The target is zebrafish Isthmin-1, with the sequence: LFGVDTDSCERWMNCKSEFLKKYMSKVATDLPSCPCFYPTEVAYSTADVHDANTKRNFRWKDASGPKEKLEIYKPTARYCIRSMLTLESTTLAAQHCCYDDSMKLITRGKGAGTPNLISTEFSADLHYKVDILPWIICKGDWSRYNHARPPNNGQKCAENPQDE

The starting antibody Fv, numbered sequentially along each chain, is: VH: EVQLQQSGPGLVKPSQTLSLTCAISGGSVSSRNAAWNWIRQSPSRGLEWLGKTYYRSKWYNDYAVSVKGRITINPDTSKNQFSLQLNSVTPEDTAVFYCARDEILENWKEYFDYWGQGTLVTVSS VL: DIVMTQSPDSLAVSLGERATINCKSSQSVLYSSNDKNFLAWYQQKPGQPPNLLIYWASTRESGVPDRFSGSGSGTDFTLTISSLQAEDVAVYYCQQYYTTPYTFGPGTKVEIK

Structure prediction before any mutation:
């Protein structure tokens, strides 16, 4: 075993960092920026939202249901959305955006959304293994994990308060 | 293969605390891929899920509203077990109690693939 | 809470004949995010714990004979035993696992006529 026997989170981060950097660059060109406000039509259907940065339209679906376990994974979020895969997608990733009680994008902290490297639309099992297990291995410490997966505030939405 | 073995007393007096233990072999109570449940069965209520405990970033519990405030489910990682405590029992709590595993919580597979053998607990004076 | 109901309460079927058990949920258990029905079926024989037969409404658990099949979507589900065997005498329960509290149907007792 190389070096001191570090915790599982550190071993995972060392093993995966080159893959994440390369893949995240591809994801960044493939995914939309998060809307600054929760698009309320997702509460009853999907929402079609133009992304000015990529100059493409993306369809969004609600990601706030009980199976999302927001109380565990995004504890300050009230609502979340995911972008849907399109024929133009070059990755299996989905943008993931979370919102507070006022329907404003949570840009930092424990409630901020993070891009799903594997969309649940493609595979819930792979999403769990790729997106969730690393967070669990890192004991829920998004700060170390997010170094490789920066927050999704590409539209420069107003930042939430620091005590998040 | 995972196996669940229950233990605990079969008779409890009203107003006292019911305590049961479920020992796990062939797996770990701290597995990131499982949740550990208690379910009871009586003729009047049928099968009734009571709650679960599971490990992710820390230990989490989820309890049925009908027993919330009276129930505690605790893991014991040193003994590879989890327990049920149900406070202030009444004769209406008489049932066969089962421990059960659901396989992969985040895979949304919250059905019960392994069950303990069952323990009849009678609440009577 | 999602209320689960089953019909009939009991069923007597000749060996080799078809048994059909219905289950209805008070709310849809189909989740749009993955298009799966969060419904399971269990078999319980006297003196034993329940045993998982089917999940996702129609997927057989490993080791479950082909004569067991599940169907349905949303709120209406069916368990079918295509050719009843002596060892199939049991009580059958449906269960939703869409949201907590997880809830079970009241059971359907299957007997040999």
């Amino acid at each position: 075993l190389f070096g001191v026997d570090t915790d599982s989170c550190e071993r995972w981060m060392n093993c995966k960092s080159e893959f994440l950097k390369k893949y995240m660059s591809k994801v960044a060109t493939d995914l939309p920026s998060c809307p600054c406000f929760y698009p309320t039509e997702v509460a009853y259907s999907t929402a079609d939202v133009h992304d000015a940065n990529t100059k493409r339209n993306f369809r969004w679906k609600d990601a706030s249901g009980p199976k999302e376990k927001l109380e565990i994974y995004k504890p300050t979020a009230r609502y979340c959305i995911r972008s849907m895969l399109t024929l133009e997608s070059t990755t299996l990733a989905a943008q993931h955006c979370c919102y507070d009680d006022s329907m404003k994008l949570i840009t930092r902290g424990k409630g901020a959304g993070t891009p799903n490297l594997i969309s649940t639309e493609f595979s819930a099992d792979l999403h769990y293994k790729v997106d969730i297990l690393p967070w669990i291995i890192c004991k829920g410490d998004w700060s170390r994990y997010n170094h490789a997966r920066p927050p999704n505030n590409g539209q420069k939405c107003a930042e939430n308060p620091q005590d998040e | 293969e995972v196996q669940l073995q229950q233990s605990g007393p079969g008779l409890v007096k009203p107003s006292q605390t019911l305590s049961l233990t479920c020992a796990i072999s062939g797996g770990s109570v701290s597995s990131r891929n499982a949740a550990w449940n208690w379910i009871r069965q009586s003729p009047s209520r049928g099968l009734e899920w009571l709650g679960k405990t599971y490990y992710r970033s820390k230990w989490y519990n989820d309890y049925a509203v009908s027993v919330k405030g009276r129930i505690t489910i605790n893991p014991d990682t040193s003994k590879n077990q989890f327990s049920l405590q149900l406070n202030s029992v009444t004769p209406e709590d008489t049932a066969v109690f089962y421990c059960a595993r659901d396989e992969i919580l985040e895979n949304w597979k919250e059905y019960f693939d392994y069950w303990g053998q069952g323990t009849l607990v009678t609440v009577s004076s | 809470d999602i209320v689960m109901t089953q019909s009939p309460d009991s069923l007597a079927v000749s060996l080799g004949e078809r048994a059909t058990i219905n289950c209805k949920s008070s709310q849809s258990v189909l989740y749009s995010s993955n298009d799966k029905n969060f419904l399971a079926w269990y078999q319980q024989k006297p003196g034993q714990p329940p045993n998982l037969l089917i999940y996702w409404a129609s997927t057989r658990e490993s080791g479950v004979p082909d004569r067991f099949s599940g169907s349905g979507s949303g709120t209406d589900f069916t368990l079918t035993i295509s050719s009843l065997q002596a060892e199939d005498v049991a009580v059958y329960y449906c269960q939703q696992y869409y949201t907590t509290p997880y809830t079970f149907g009241p059971g359907t007792k299957v007997e040999i006529k």

All structures and effects on binding described here are computed, not measured.

The first design changes VH arginine 56 to tyrosine and VH asparagine 107 to histidine, and computed binding goes down. Originally, Arg56 rests against target Ile136, while Asn107 hydrogen-bonds to the side chain and backbone of target Asp125. The new complex cannot be placed reliably, and neither change can be blamed alone. The starting Fv remains the working design.

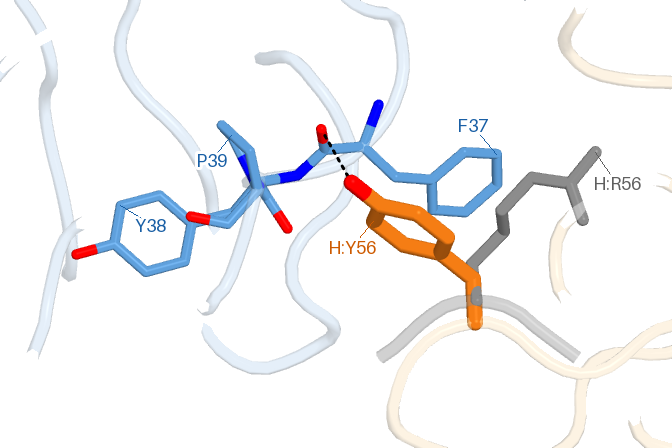
VH arginine 56 (gray) to tyrosine (orange), with target Phe37, Tyr38 and Pro39 (blue) and the old binder laid onto the new pose. Here and below, any dashes link polar atoms that lie close in one sampled model; the discussion ignores those that don't recur across predictions.

Changing VH asparagine 33 to glutamine lowers computed binding slightly. Asn33, in CDR-H1, only grazes target Tyr128. The longer amide may fit less comfortably, but its position is uncertain, and asparagine stays.

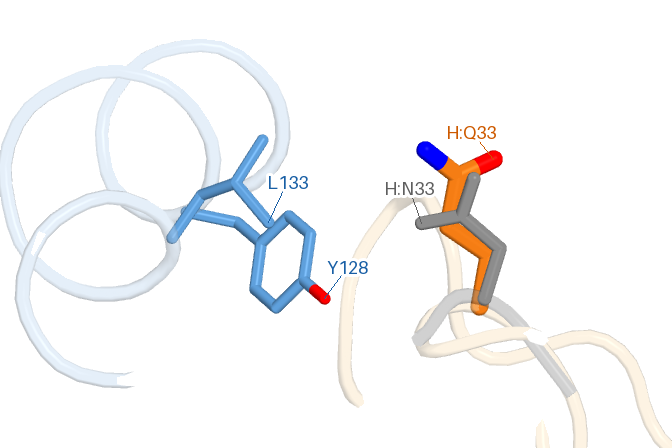
VH asparagine 33 to glutamine, beside target Tyr128 and Leu133.

With VH asparagine 107 changed to glutamate and VL phenylalanine 38 to histidine, computed binding falls. No dependable pose emerges. Glutamate might be repelled by target Asp125, and histidine offers less nonpolar surface to target Lys67, against which Phe38 lies. Neither is kept.

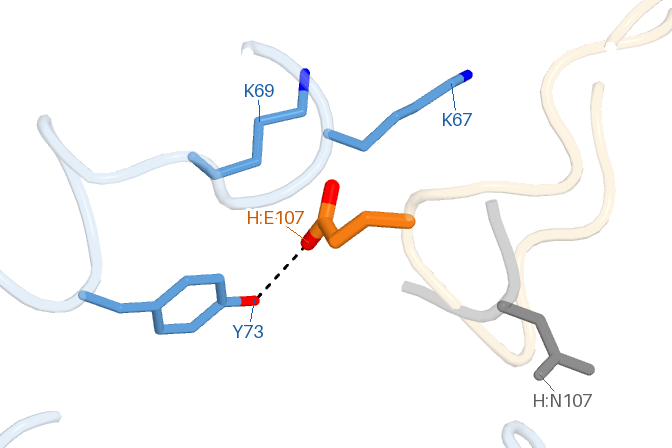
VH asparagine 107 to glutamate, with target Lys67, Lys69 and Tyr73 and the old binder overlaid on the new pose.

The next design changes VH leucine 105 to asparagine and VH asparagine 107 to aspartate, and computed binding goes up. Within CDR-H3, Leu105 scarcely reaches target Lys69, whereas Asn105 settles against target Tyr128. Asp107 gives up the hydrogen bonds to target Asp125 and finds no lasting partner, while VH Glu106 comes to lie against Asp125. The loop may sit better overall, although the two contributions cannot be separated. Both changes enter the working design.

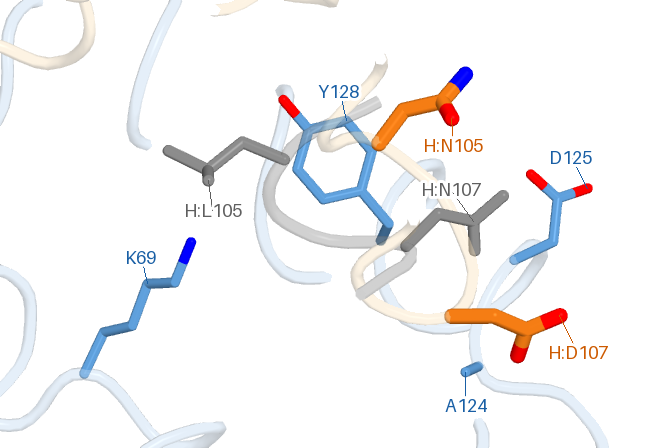
VH leucine 105 to asparagine and asparagine 107 to aspartate, with target Lys69, Ala124, Asp125 and Tyr128.

When VH tyrosine 54 is changed to tryptophan, computed binding drops sharply. Tyr54, in CDR-H2, leans on Ile72 in a target helix. The larger indole may not fit this hydrophobic contact, though the new pose is too uncertain to confirm that. Tyrosine is retained.

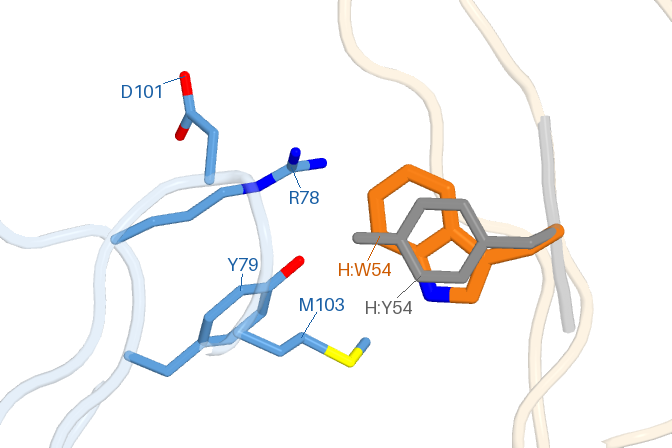
VH tyrosine 54 to tryptophan, with target Arg78, Tyr79, Asp101 and Met103 and the old binder superposed on the new pose.

Changing VH isoleucine 104 to phenylalanine sends computed binding far down. Ile104 makes only marginal contact with target Tyr128, which does not explain so large a loss. The ring might disturb the shape of CDR-H3, but no trustworthy structure results, and the change is dropped.

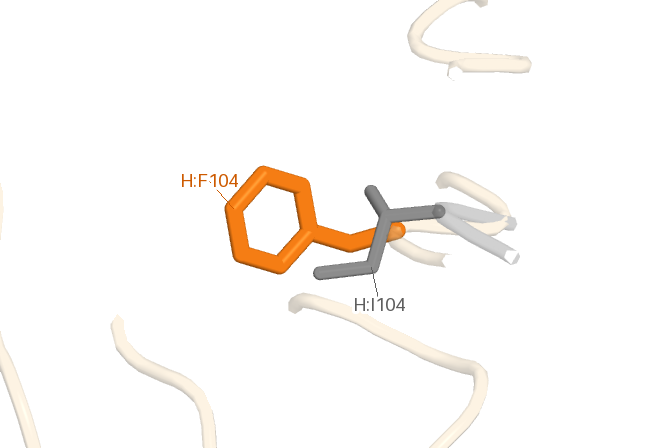
VH isoleucine 104 to phenylalanine, with the old binder laid onto the new pose.

In CDR-L1, a change of VL serine 33 to asparagine greatly reduces computed binding. Ser33 brushes target Lys61, Glu68, Arg82, Thr120 and Glu121, so there may be little room for a larger side chain. The new arrangement is unresolved, and serine stays.

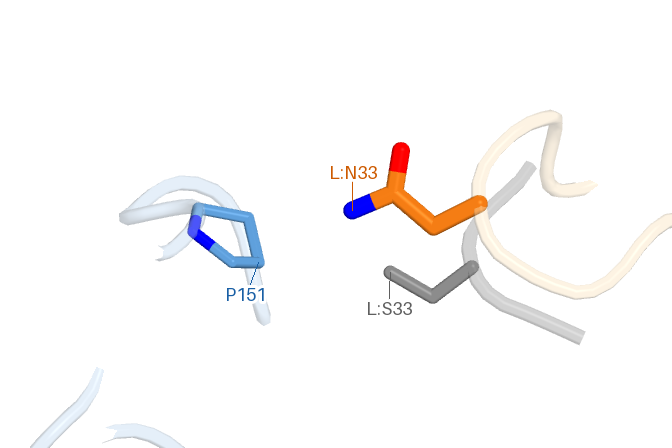
VL serine 33 to asparagine, with target Pro151 and the old binder overlaid on the new pose.

Changing VH glutamate 106 to glycine sends computed binding far up. Glu106 presses against target Asp125, bringing two negative charges together, while Gly106 only skims target Ala124, Asp125 and Tyr128. Relief of that repulsion is the likely benefit, perhaps helped by glycine's flexible backbone. The gain comes even though VH Trp108 loses a hydrogen bond to the backbone of target Lys67. Gly106 joins the working design.

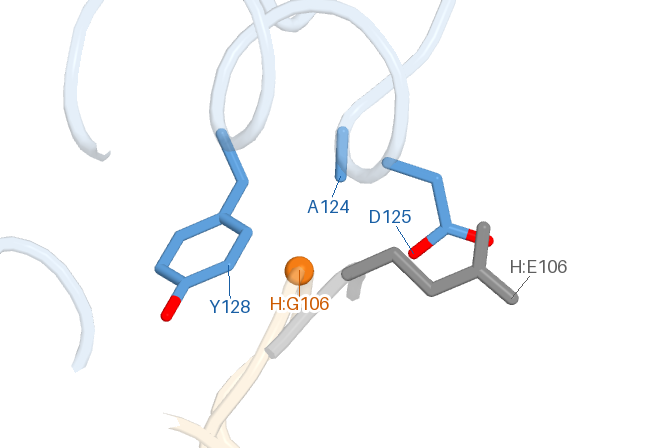
VH glutamate 106 to glycine, beside target Ala124, Asp125 and Tyr128.

With VH tyrosine 60 changed to threonine, computed binding falls steeply. Like VH Tyr54, Tyr60 lies against target Ile72. Threonine is probably too short to replace the ring, although its placement is unreliable. The working design keeps tyrosine.

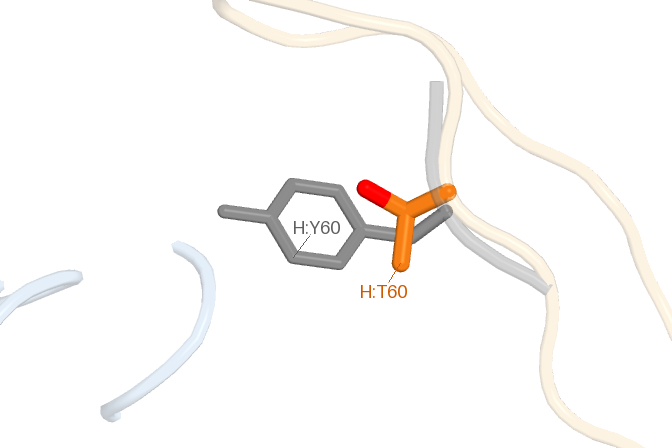
VH tyrosine 60 to threonine, with the old binder superposed on the new pose.

Another design changes VH aspartate 107 to methionine and VL phenylalanine 38 to histidine, and computed binding goes down by a wide margin. Asp107 lightly contacts target Lys67 and Ala124, and Phe38 flanks Lys67; the new contacts cannot be established. Both designs containing His38 lose ground, but each also alters VH position 107, so the cause remains open. Both changes are discarded.

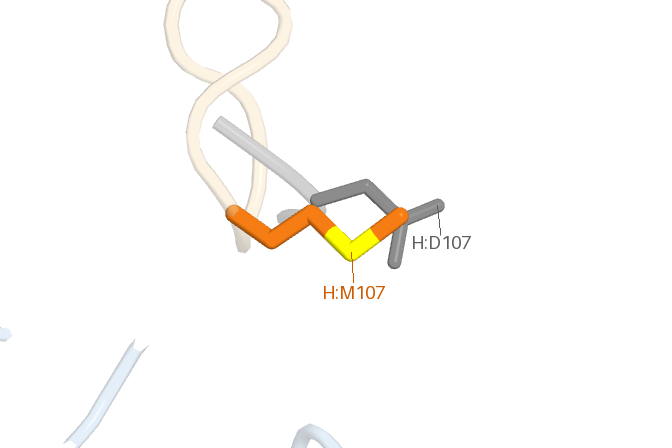
VH aspartate 107 to methionine, with the old binder laid onto the new pose.

Changing VH arginine 32 to tyrosine together with VL phenylalanine 38 to tyrosine raises computed binding. Tyr32 preserves the hydrogen bond from its backbone to target Tyr128 and the contact with target Ile136, and also reaches target Leu133. An aromatic ring plausibly suits these nonpolar helical residues better than a charged side chain. Tyr38 sits against target Lys67 as phenylalanine does. Neither effect is isolated, and both changes are carried forward.

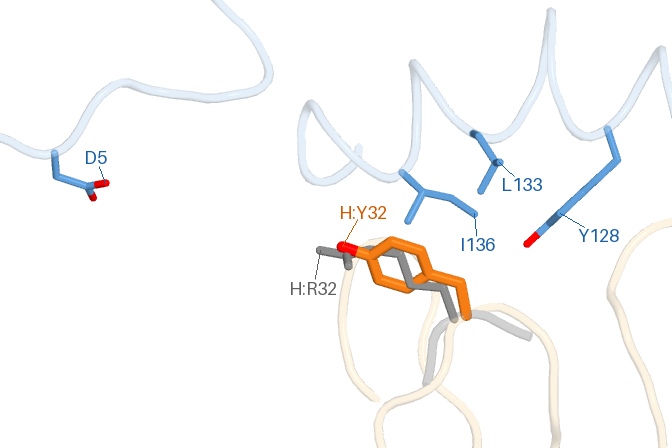
VH arginine 32 to tyrosine, with target Asp5, Tyr128, Leu133 and Ile136.

When VH glutamate 110 is changed to lysine, computed binding plunges. Glu110 forms salt bridges with target Lys67 and Lys69. Reversing its charge presumably turns attraction into repulsion, and the complex no longer has a well-defined pose. Glutamate stays.

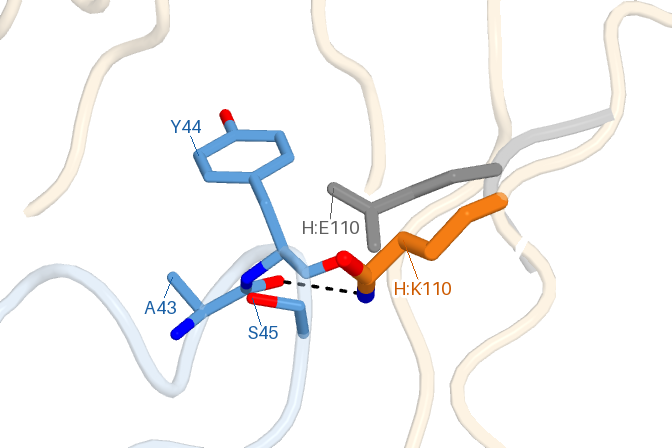
VH glutamate 110 to lysine, with target Ala43, Tyr44 and Ser45 and the old binder overlaid on the new pose.

Changing VH tyrosine 55 to histidine and VH glycine 106 to glutamate brings computed binding down. His55 does not maintain the tyrosine's contact with target Ile136, and Glu106 again puts negative charge beside target Asp125. Elsewhere, VH Tyr32 parts from target Leu133 and VH Arg56 from target Ile72 and Tyr73, though VL Tyr98 gains contact with target Lys67. The result fits the earlier inference of repulsion, but His55 may also contribute. Neither change is adopted.

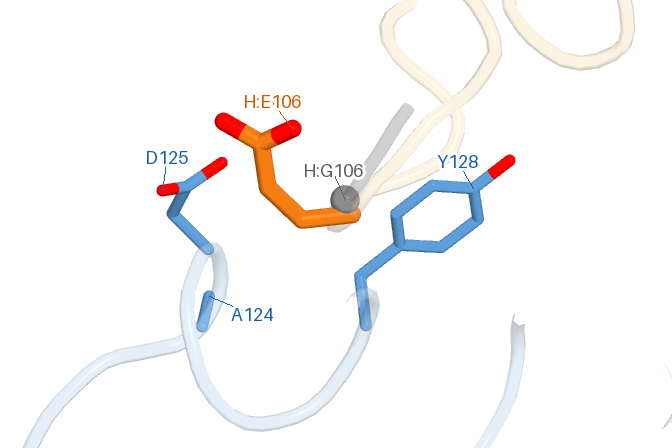
VH glycine 106 to glutamate, beside target Ala124, Asp125 and Tyr128.

With VL tyrosine 38 changed to tryptophan, computed binding declines. Trp38 still meets target Lys67, but VH Tyr32, Arg56 and Asn105 lose contact with target Leu133, Trp135 and Tyr128, respectively. The bulkier ring may shift the whole Fv, loosening the VH side. Tyr38 is retained.

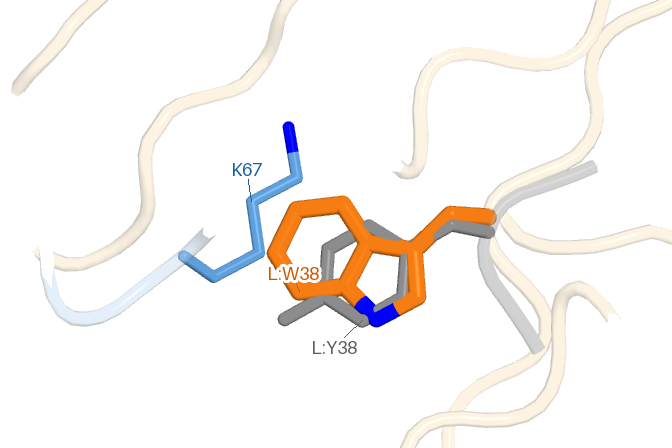
VL tyrosine 38 to tryptophan, beside target Lys67.

The best design of the series therefore carries VH Tyr32, Asn105, Gly106 and Asp107 with VL Tyr38. Its computed binding is far above that of the start, and its interface is predicted with confidence. Its sequence is: VH: EVQLQQSGPGLVKPSQTLSLTCAISGGSVSSYNAAWNWIRQSPSRGLEWLGKTYYRSKWYNDYAVSVKGRITINPDTSKNQFSLQLNSVTPEDTAVFYCARDEINGDWKEYFDYWGQGTLVTVSS VL: DIVMTQSPDSLAVSLGERATINCKSSQSVLYSSNDKNYLAWYQQKPGQPPNLLIYWASTRESGVPDRFSGSGSGTDFTLTISSLQAEDVAVYYCQQYYTTPYTFGPGTKVEIK

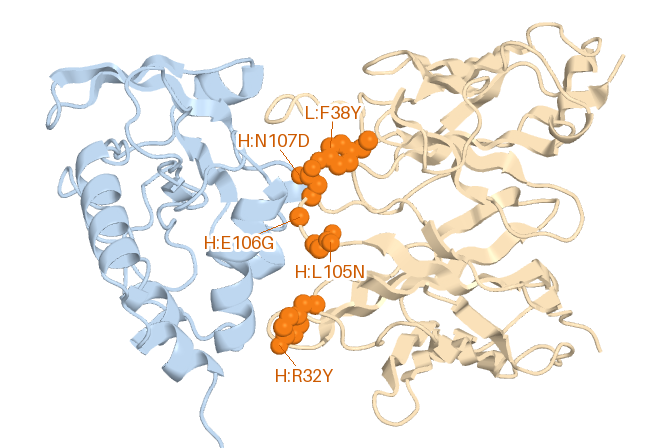
The final complex, with the target pale blue, the binder pale orange and side chains that differ from the start as orange spheres.

Against Isthmin-1, the predictions favor aromatic side chains over the target's nonpolar helical residues: VH Tyr54 and Tyr60 at Ile72, VH Tyr32 at Leu133 and Ile136, and VH Tyr55 at Ile136. VH Arg56 spans both patches and hydrogen-bonds to target Tyr73. At target Lys67 and Lys69 they favor an acid, VH Glu110, accompanied by the rings of VH Trp108 and VL Tyr31 and Tyr38. Near target Asp125 and Tyr128, the preferred CDR-H3 has glycine at VH 106, with Asn105 and Asp107 supported only as a pair.

The predictions disfavor like charges facing each other, as with VH Glu106 or Lys110, and loss of the ring at VH 60. They also count against tryptophan at VH 54 or VL 38, and against enlarging VH Ile104 or VL Ser33, where even a modest increase in size is costly.